The target is the ribbon-helix-helix protein CopG domain-containing protein from Cuniculiplasma.

Target sequence: MSRINVSLRPELVKDLNDMCEKSRKTVSSTVAEAISFYMKIDRMGLRLEDLEKAGYLLGFLRETDSVPIPSILLDGMIKNAMSFSEESTLKKWYDRGFVAGDIMKKYADNLKDLENVLKEYKEVIPASMLDIEFNGDSVTVTLSGAGYSLEASKCTVAGIDGFLMAFNFRSVSKELSEGFVKVIAEQIK

Starting minibinder: DKEIIEAIIKAVKKLEKKSGAPGLSEKAEKFLESLKKNGGKPSEEAQKLLKEIKKILQKLPDRKFAKYVHSLLNLAASGNVKLLKEALAMIQ

Co-folded model of the target and the binder:
């Protein structure tokens, strides 16, 4: 056993003591766990904010009953589904987008809240680049890296349409190509 | 547009350097030159080059940036200059 001495802000020490008393742990045990965890993160070359982003992703996956899928595999599955029934496939993507939007309503009551929530989730959305711009009663969603096929882009648009409809935004313009999507939607009055 | 072509090549060279994909930027330059010569529309040769580039991009370890570069090249091939400018602005 080794000892070290540190100087901590009084507020942090109080919070630490309160947490330890509540959880019935020793201060020494709690600090050791915290240091061990930080050292793991540092060894992986990550920062603490990277964990916060991972926490948002984990929460999102749990709430939407979702699992990660390799992007190339998903593209292949989408192509097969679209070849059997484009209408049915797009409806499924729309419906799941709506469910995701409806779940996100617990974090966003209005346009301003929606923008703030999306800033927190932007880093964990499974797309290469994502821009969301609000202009009055209009929103523009631009997404790059939505798979490698036109079929994947069509499904992505359907998902975006459903998500926006959950917040009472109706898509009025859609532009897409392989791996790129732009949707403009207007608030339903 | 000369500035748009330079921006695309800059993105491809960045991907090439990070992913160790030699020759990718050369193929992209040839593809973009072919588009320029054909009035912004892909010739049969340009379409063949694009297919080759897409196969390379799909195998690269930097999947997110490779997908972004993939989208840039598709937008260039479609001739949609407005959307291409918007996609390029996303990294600036």
């Amino acid at each position: 056993m080794s000892r070290i001495n540190v100087s901590l802000r009084p507020e942090l020490v109080k919070d630490l003591n309160d947490m330890c008393e509540k959880s019935r742990k020793t201060v020494s045990s709690t600090v050791a766990e915290a240091i061990s965890f930080y050292m793991k993160i540092d060894r992986m070359g990550l920062r603490l904010e990277d964990l916060e982003k991972a926490g948002y992703l984990l929460g999102f996956l749990r709430e939407t009953d979702s699992v990660p899928i390799p992007s190339i595999l998903l593209d292949g599955m989408i192509k097969n589904a679209m070849s059997f029934s484009e209408e049915s496939t797009l409806k499924k993507w729309y419906d799941r987008g709506f469910v995701a939007g409806d779940i996100m309503k617990k974090y966003a009551d209005n346009l301003k809240d929606l923008e703030n929530v999306l800033k927190e989730y932007k880093e964990v959305i499974p797309a290469s680049m994502l821009d969301i711009e609000f202009n009055g009663d209009s929103v523009t969603v631009t997404l790059s890296g939505a798979g490698y096929s036109l079929e994947a882009s069509k499904c992505t648009v359907a998902g975006i349409d459903g998500f926006l409809m959950a917040f009472n935004f109706r898509s009025v313009s859609k532009e897409l190509s392989e791996g790129f999507v732009k949707v403009i939607a207007e608030q339903i009055k | 547009d000369k500035e748009i072509i330079e921006a695309i090549i800059k993105a491809v060279k960045k991907l090439e350097k990070k992913s160790g994909a030699p020759g990718l930027s050369e193929k992209a330059e040839k593809f973009l030159e072919s588009l320029k010569k054909n009035g912004g529309k892909p010739s049969e040769e340009a379409q063949k080059l694009l297919k080759e580039i897409k196969k390379i991009l799909q195998k690269l370890p930097d999947r997110k940036f490779a997908k972004y570069v993939h989208s840039l090249l598709n937008l260039a091939a479609s001739g949609n200059v407005k959307l291409l400018k918007e996609a390029l602005a996303m990294i600036q």

All structures and binding outcomes here were computed, and none was measured in an experiment.

## Variant 1: K59R/Y68V/L83Y

In the starting binder, K59 on helix 3 had no steady contact, Y68 on helix 4 lay against target M129, and L83 on helix 5 touched target E175 and F180. The variant was predicted to bind worse and could not be placed reliably. Shrinking one nonpolar contact while enlarging another may have spoiled the fit.

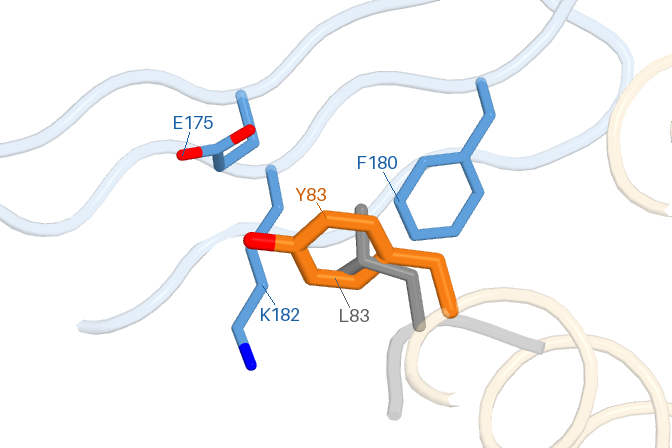
L83Y near target E175, F180 and K182, with the old side chain gray, the new one orange and target residues blue. Dashes in these pictures mark polar contacts in a single prediction; the description keeps to bonds found in a majority of the models.

## Variant 2: Q58W/H70K

Binder Q58 and H70 both rested against Y148 in a target loop, and H70 also reached target E178. Predicted affinity was lower, with no dependable binding mode. Tryptophan may have crowded the tyrosine, or lysine may have been a poor substitute for a flat ring.

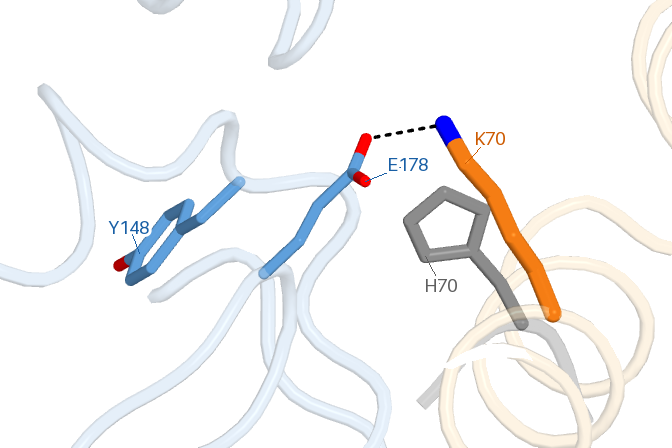
H70K beside target Y148 and E178.

## Variant 3: Q58E/K64R

Q58 touched target Y148, while K64 on helix 4 leaned on target S128 and hydrogen-bonded to it through its own backbone. The pair was predicted to be neutral and was not kept. E58 and R64 preserved these contacts, probably because glutamate resembles glutamine in shape and a backbone bond needs no particular side chain.

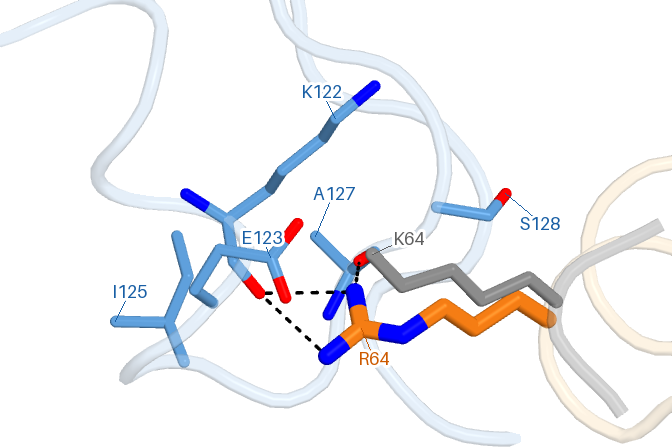
K64R near target K122, E123 and S128.

## Variant 4: N74D/L75K/E86D

N74 touched target E178, L75 covered target F180, and E86 formed a salt bridge with target K182. This variant came out behind in the prediction, its position on the target uncertain. Each edit was a plausible cause: an acid beside an acid, a charge replacing a hydrophobic contact, and a shorter reach toward the lysine.

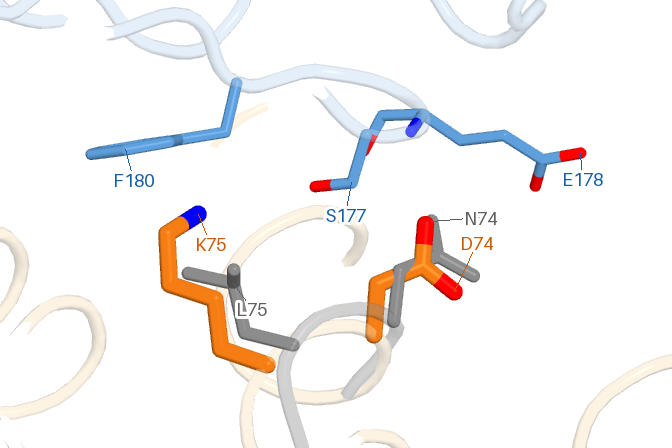
L75K and N74D near target S177, E178 and F180.

## Variant 5: Y68Q

The binder's Y68 lay against M129 on a target strand. Glutamine there gave a poorer predicted binder with no well-defined complex. A polar amide was probably ill suited to the methionine's nonpolar surface.

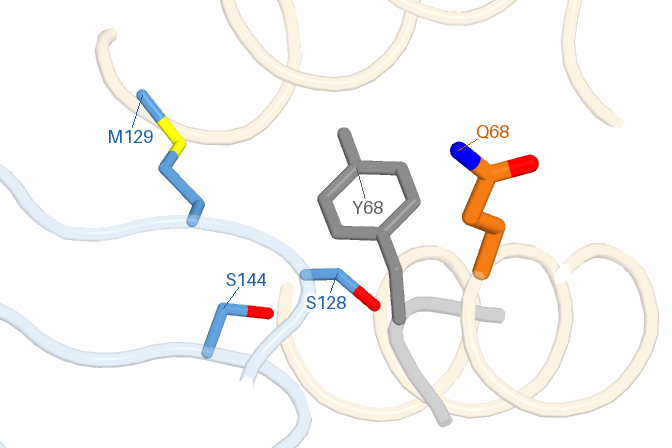
Y68Q beside target S128, M129 and S144.

## Variant 6: L75I/L83T

Both binder leucines met target F180, and L83 also touched target E175. The edits were predicted to be deleterious, and no reliable arrangement emerged. Isoleucine and threonine branch close to the backbone, which could have distorted the packing around the ring or weakened the helices.

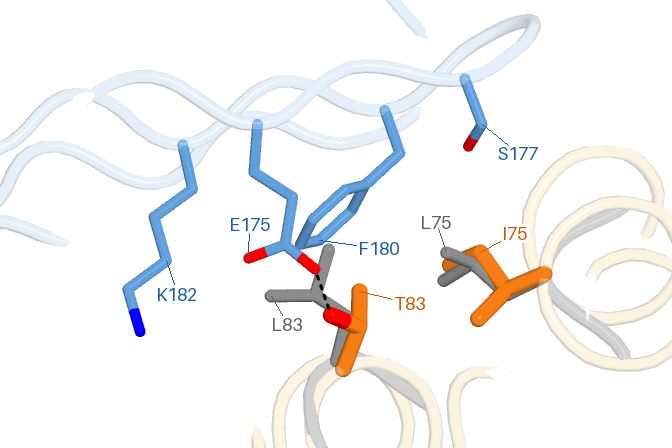
L83T and L75I near target E175, S177 and F180.

## Variant 7: Y68L

This edit exchanged the aromatic ring contacting target M129 for an aliphatic side chain. The variant was predicted to bind worse and lacked a convincing placement. Hydrophobicity alone was apparently not enough to replace tyrosine in the starting design.

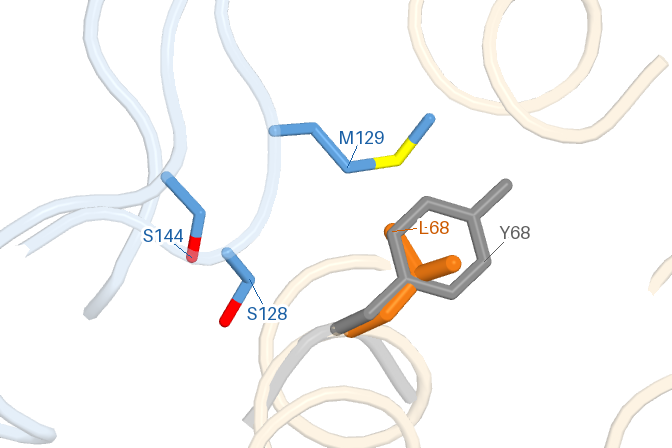
Y68L beside target S128, M129 and S144.

## Variant 8: S71A/N74S

On helix 4, binder S71 hydrogen-bonded to target S144 and touched target G179, while N74 lay against target E178. Predicted affinity was higher, and the variant became the running best.

A71 kept the glycine contact without the hydrogen bond, and S74 formed a new one to E178. Binder R63 lost its bond to target Y148, and M90 its contact with target S144. Smaller side chains may have let the helix settle against the target's E178–G179 loop, though neither edit was tested alone.

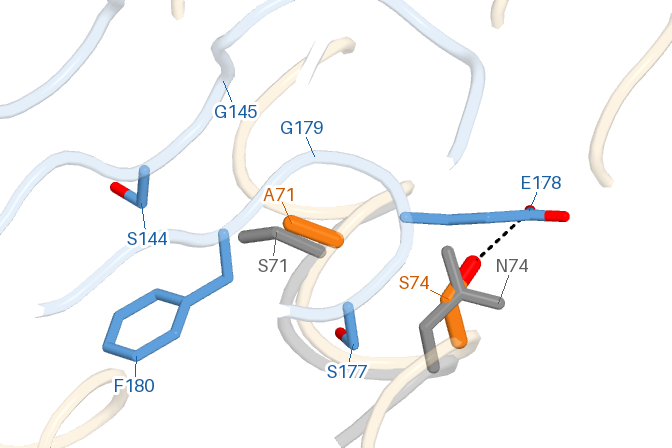
S71A and N74S near target S144, E178 and G179.

## Variant 9: R63A/H70F

In the running best, R63 only grazed target I72 and Y148, and H70 rested against Y148. The variant came out ahead in the prediction, and both edits were carried forward.

F70 contacted target Y148 and E178, while A63 just brushed Y148. On helix 3, L57 and K54 now also met that tyrosine, with K54 trading its salt bridge to E178 for a hydrogen bond to the Y148 backbone. The pair seemed to build a more hydrophobic cradle for the target ring.

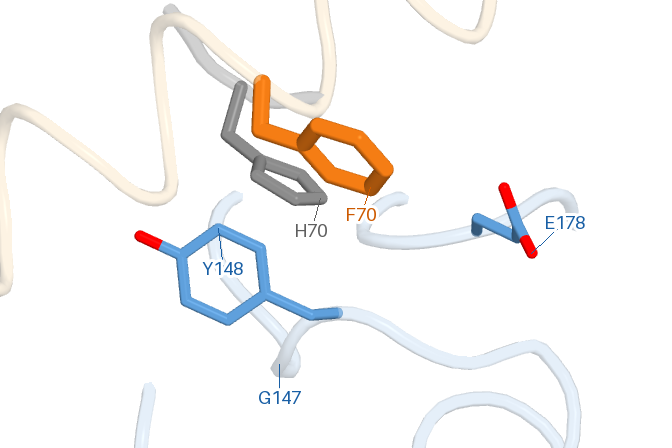
H70F beside target G147, Y148 and E178.

## Variant 10: Y68L/N80H

Y68 now touched target M129 and S144, and its backbone hydrogen-bonded to target S128. N80, in a binder loop, hardly reached target E175. The result was a poorer predicted binder. L68 retained only the M129 contact, and H80 found no steady partner. The thinner contact at 68 may have mattered, but a cost from H80 could not be excluded.

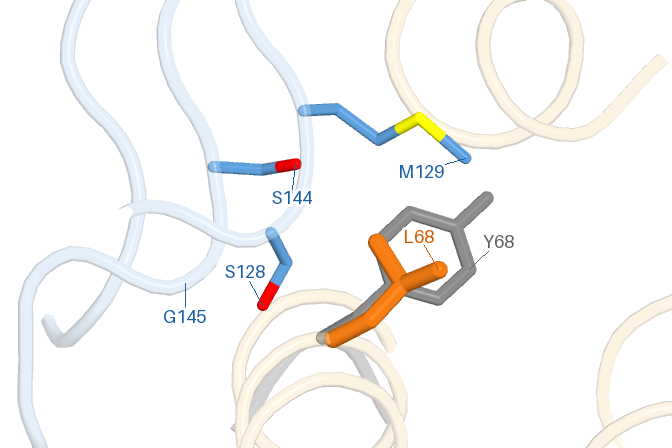
Y68L near target S128, M129, S144 and G145.

## Variant 11: F70A/L75Y

F70 lay against target Y148 and E178, and L75 against target F180. Predicted affinity was far lower, and the binder had no trustworthy position. Alanine presumably stripped cover from Y148, while tyrosine may have been too bulky beside F180.

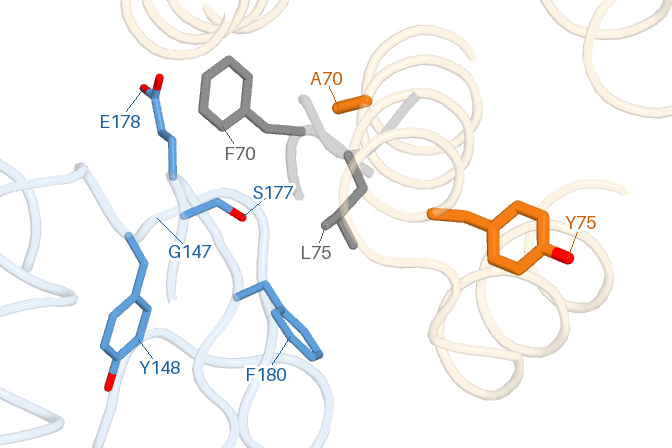
F70A and L75Y near target Y148, E178 and F180.

## Variant 12: K64R/S78E/L83N

K64 formed a salt bridge with target E123 alongside its S128 contacts. S78, on helix 4, had no steady partner, and L83 touched target E175 and F180. The variant was predicted to bind better and became the running best.

R64 gave up the salt bridge, but bonded to the backbone of target I125, touched P126 and kept its backbone bond to S128. E78 reached target S177 and hydrogen-bonded to it, while N83 bonded to E175 and stayed against F180. Matching polar groups along these target strands probably helped, although no edit could be credited individually.

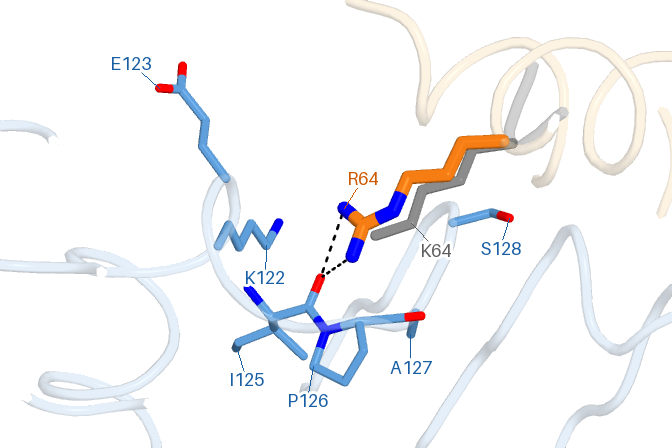
K64R near target E123, I125, P126 and S128.

## Variant 13: A71E/E78Q

A71 sat against target G179, and E78 hydrogen-bonded to target S177. The variant fell far behind in the prediction.

E71 bonded to target S144 and the G145 backbone and touched G179 and F180, but Q78 only skimmed S177 and E178. Binder L57, Y68 and S74 lost interactions with target Y148, S144 and E178, respectively. Burying a large charged group probably cost more than its new bonds returned, and losing the S177 bond may have added to the penalty.

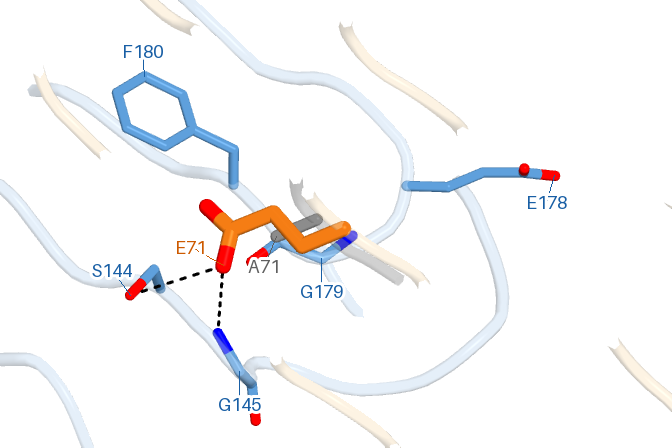
A71E among target S144, G145, G179 and F180.

## Variant 14: E78D/N83I

E78 bonded to and rested against target S177, while N83 bonded to target E175 and touched F180. These edits were predicted to be strongly deleterious.

D78 kept the hydrogen bond but not the packing, and I83 touched both partners without bonding to E175. Binder S74 and L75 gained interactions with S177, while Y68 lost target S144. The shorter acid and the missing amide may both have hurt, but the contacts did not fully explain so large a drop.

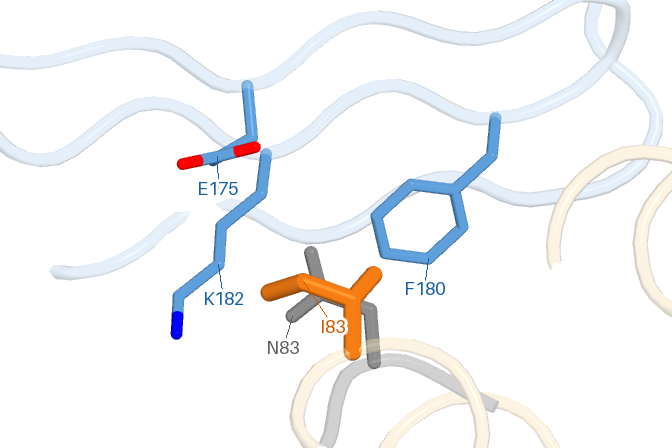
N83I beside target E175, F180 and K182.

## Variant 15: A63F/A66F/F70Q

Binder A63 and A66 lightly brushed target Y148, while F70 lay against it and E178. The variant was predicted to bind far worse, with no settled complex. The added rings may have crowded Y148, and glutamine removed the aromatic surface at 70.

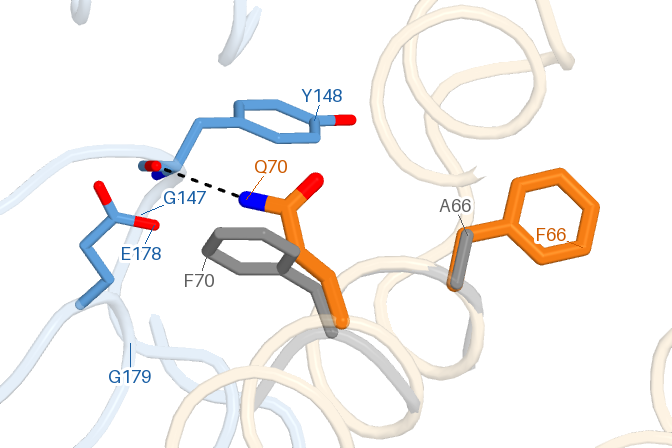
F70Q and A66F near target G147, Y148 and E178.

## Variant 16: Y68L

In the running best, Y68 touched target M129 and S144. This time leucine was predicted to be beneficial, and it was kept.

L68 contacted target S128 as well as M129 and S144. R64 exchanged its bond to the target I125 backbone for one to the S128 backbone, while E86 came close to the like-charged target D131. The same edit had been unfavorable in the starting design, so the intervening changes had probably seated helix 4 in a way that suited leucine.

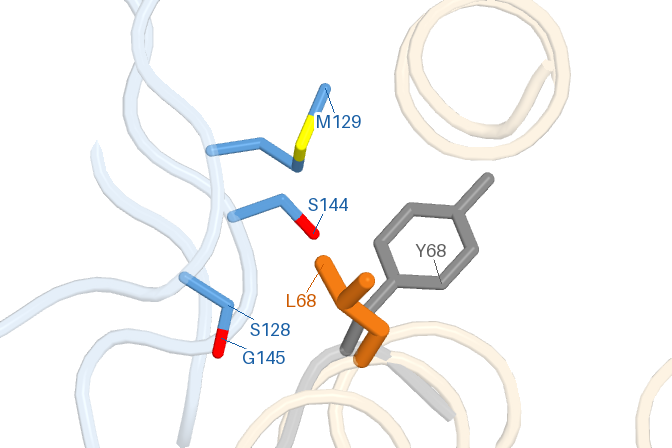
Y68L beside target S128, M129, S144 and G145.

## Variant 17: K54M

K54 lay against target Y148 and hydrogen-bonded to its backbone, though it was also near the positively charged target K79. Methionine gave a far poorer predicted binder that could not be positioned with confidence. It has a similar shape but no amino group, so the hydrogen bond probably outweighed any repulsion from K79.

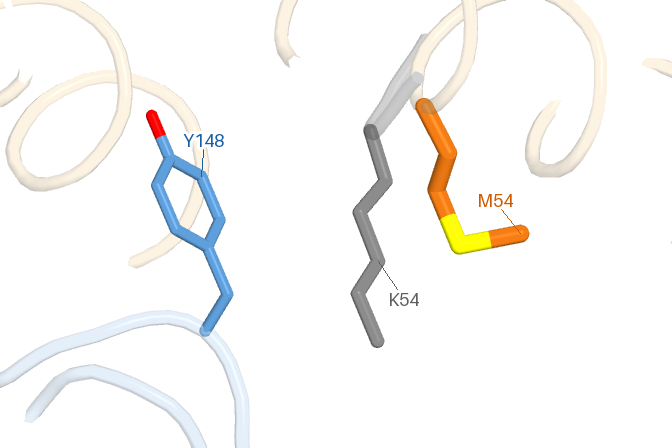
K54M beside target Y148, with the variant laid onto the earlier design's pose.

## The resulting design

Variant 16 was the best overall, carrying R63A/K64R/Y68L/H70F/S71A/N74S/S78E/L83N. It was predicted to bind far better than the starting design, with a confidently modelled interface.

Final sequence: DKEIIEAIIKAVKKLEKKSGAPGLSEKAEKFLESLKKNGGKPSEEAQKLLKEIKKILQKLPDARFAKLVFALLSLAAEGNVKNLKEALAMIQ

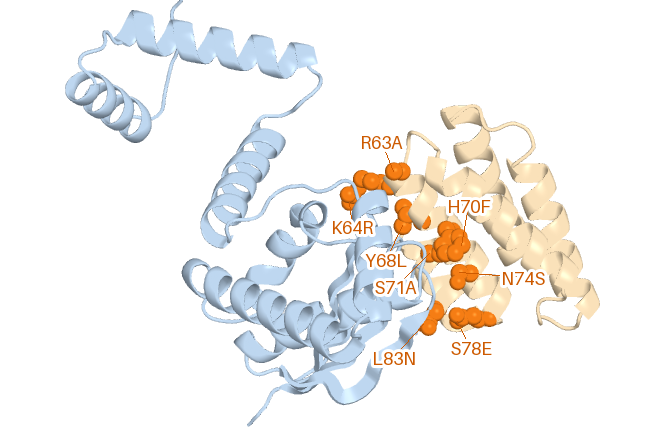
The whole final complex, with the target pale blue, the binder pale orange and side chains that differ from the start as orange spheres.

## What the target wants

The predictions favored a binder that covered three target side chains. Y148 was surrounded by binder K54, L57, Q58, K67 and F70, with a hydrogen-bond donor preferred at 54 and a nonpolar ring at 70. F180 was met by binder L75, N83 and A87, and every variant that replaced L75 fared worse, though always alongside other edits. M129 was covered by binder M90 and L68, with leucine overtaking tyrosine only after other positions had changed.

Small residues, A71 and S74, were favored against the target's E178–G179 loop. Around these contacts, the preferred polar pairings were binder R64 with target S128, E78 with S177 and N83 with E175, while the original E86 kept its salt bridge to target K182.

The clearest thing to avoid was methionine in place of K54. Combined edits also argued against a large charged residue at 71, added bulk at 63 and 66, loss of the ring at 70, shorter acids at 78 and 86, and branching near the backbone at 75 and 83.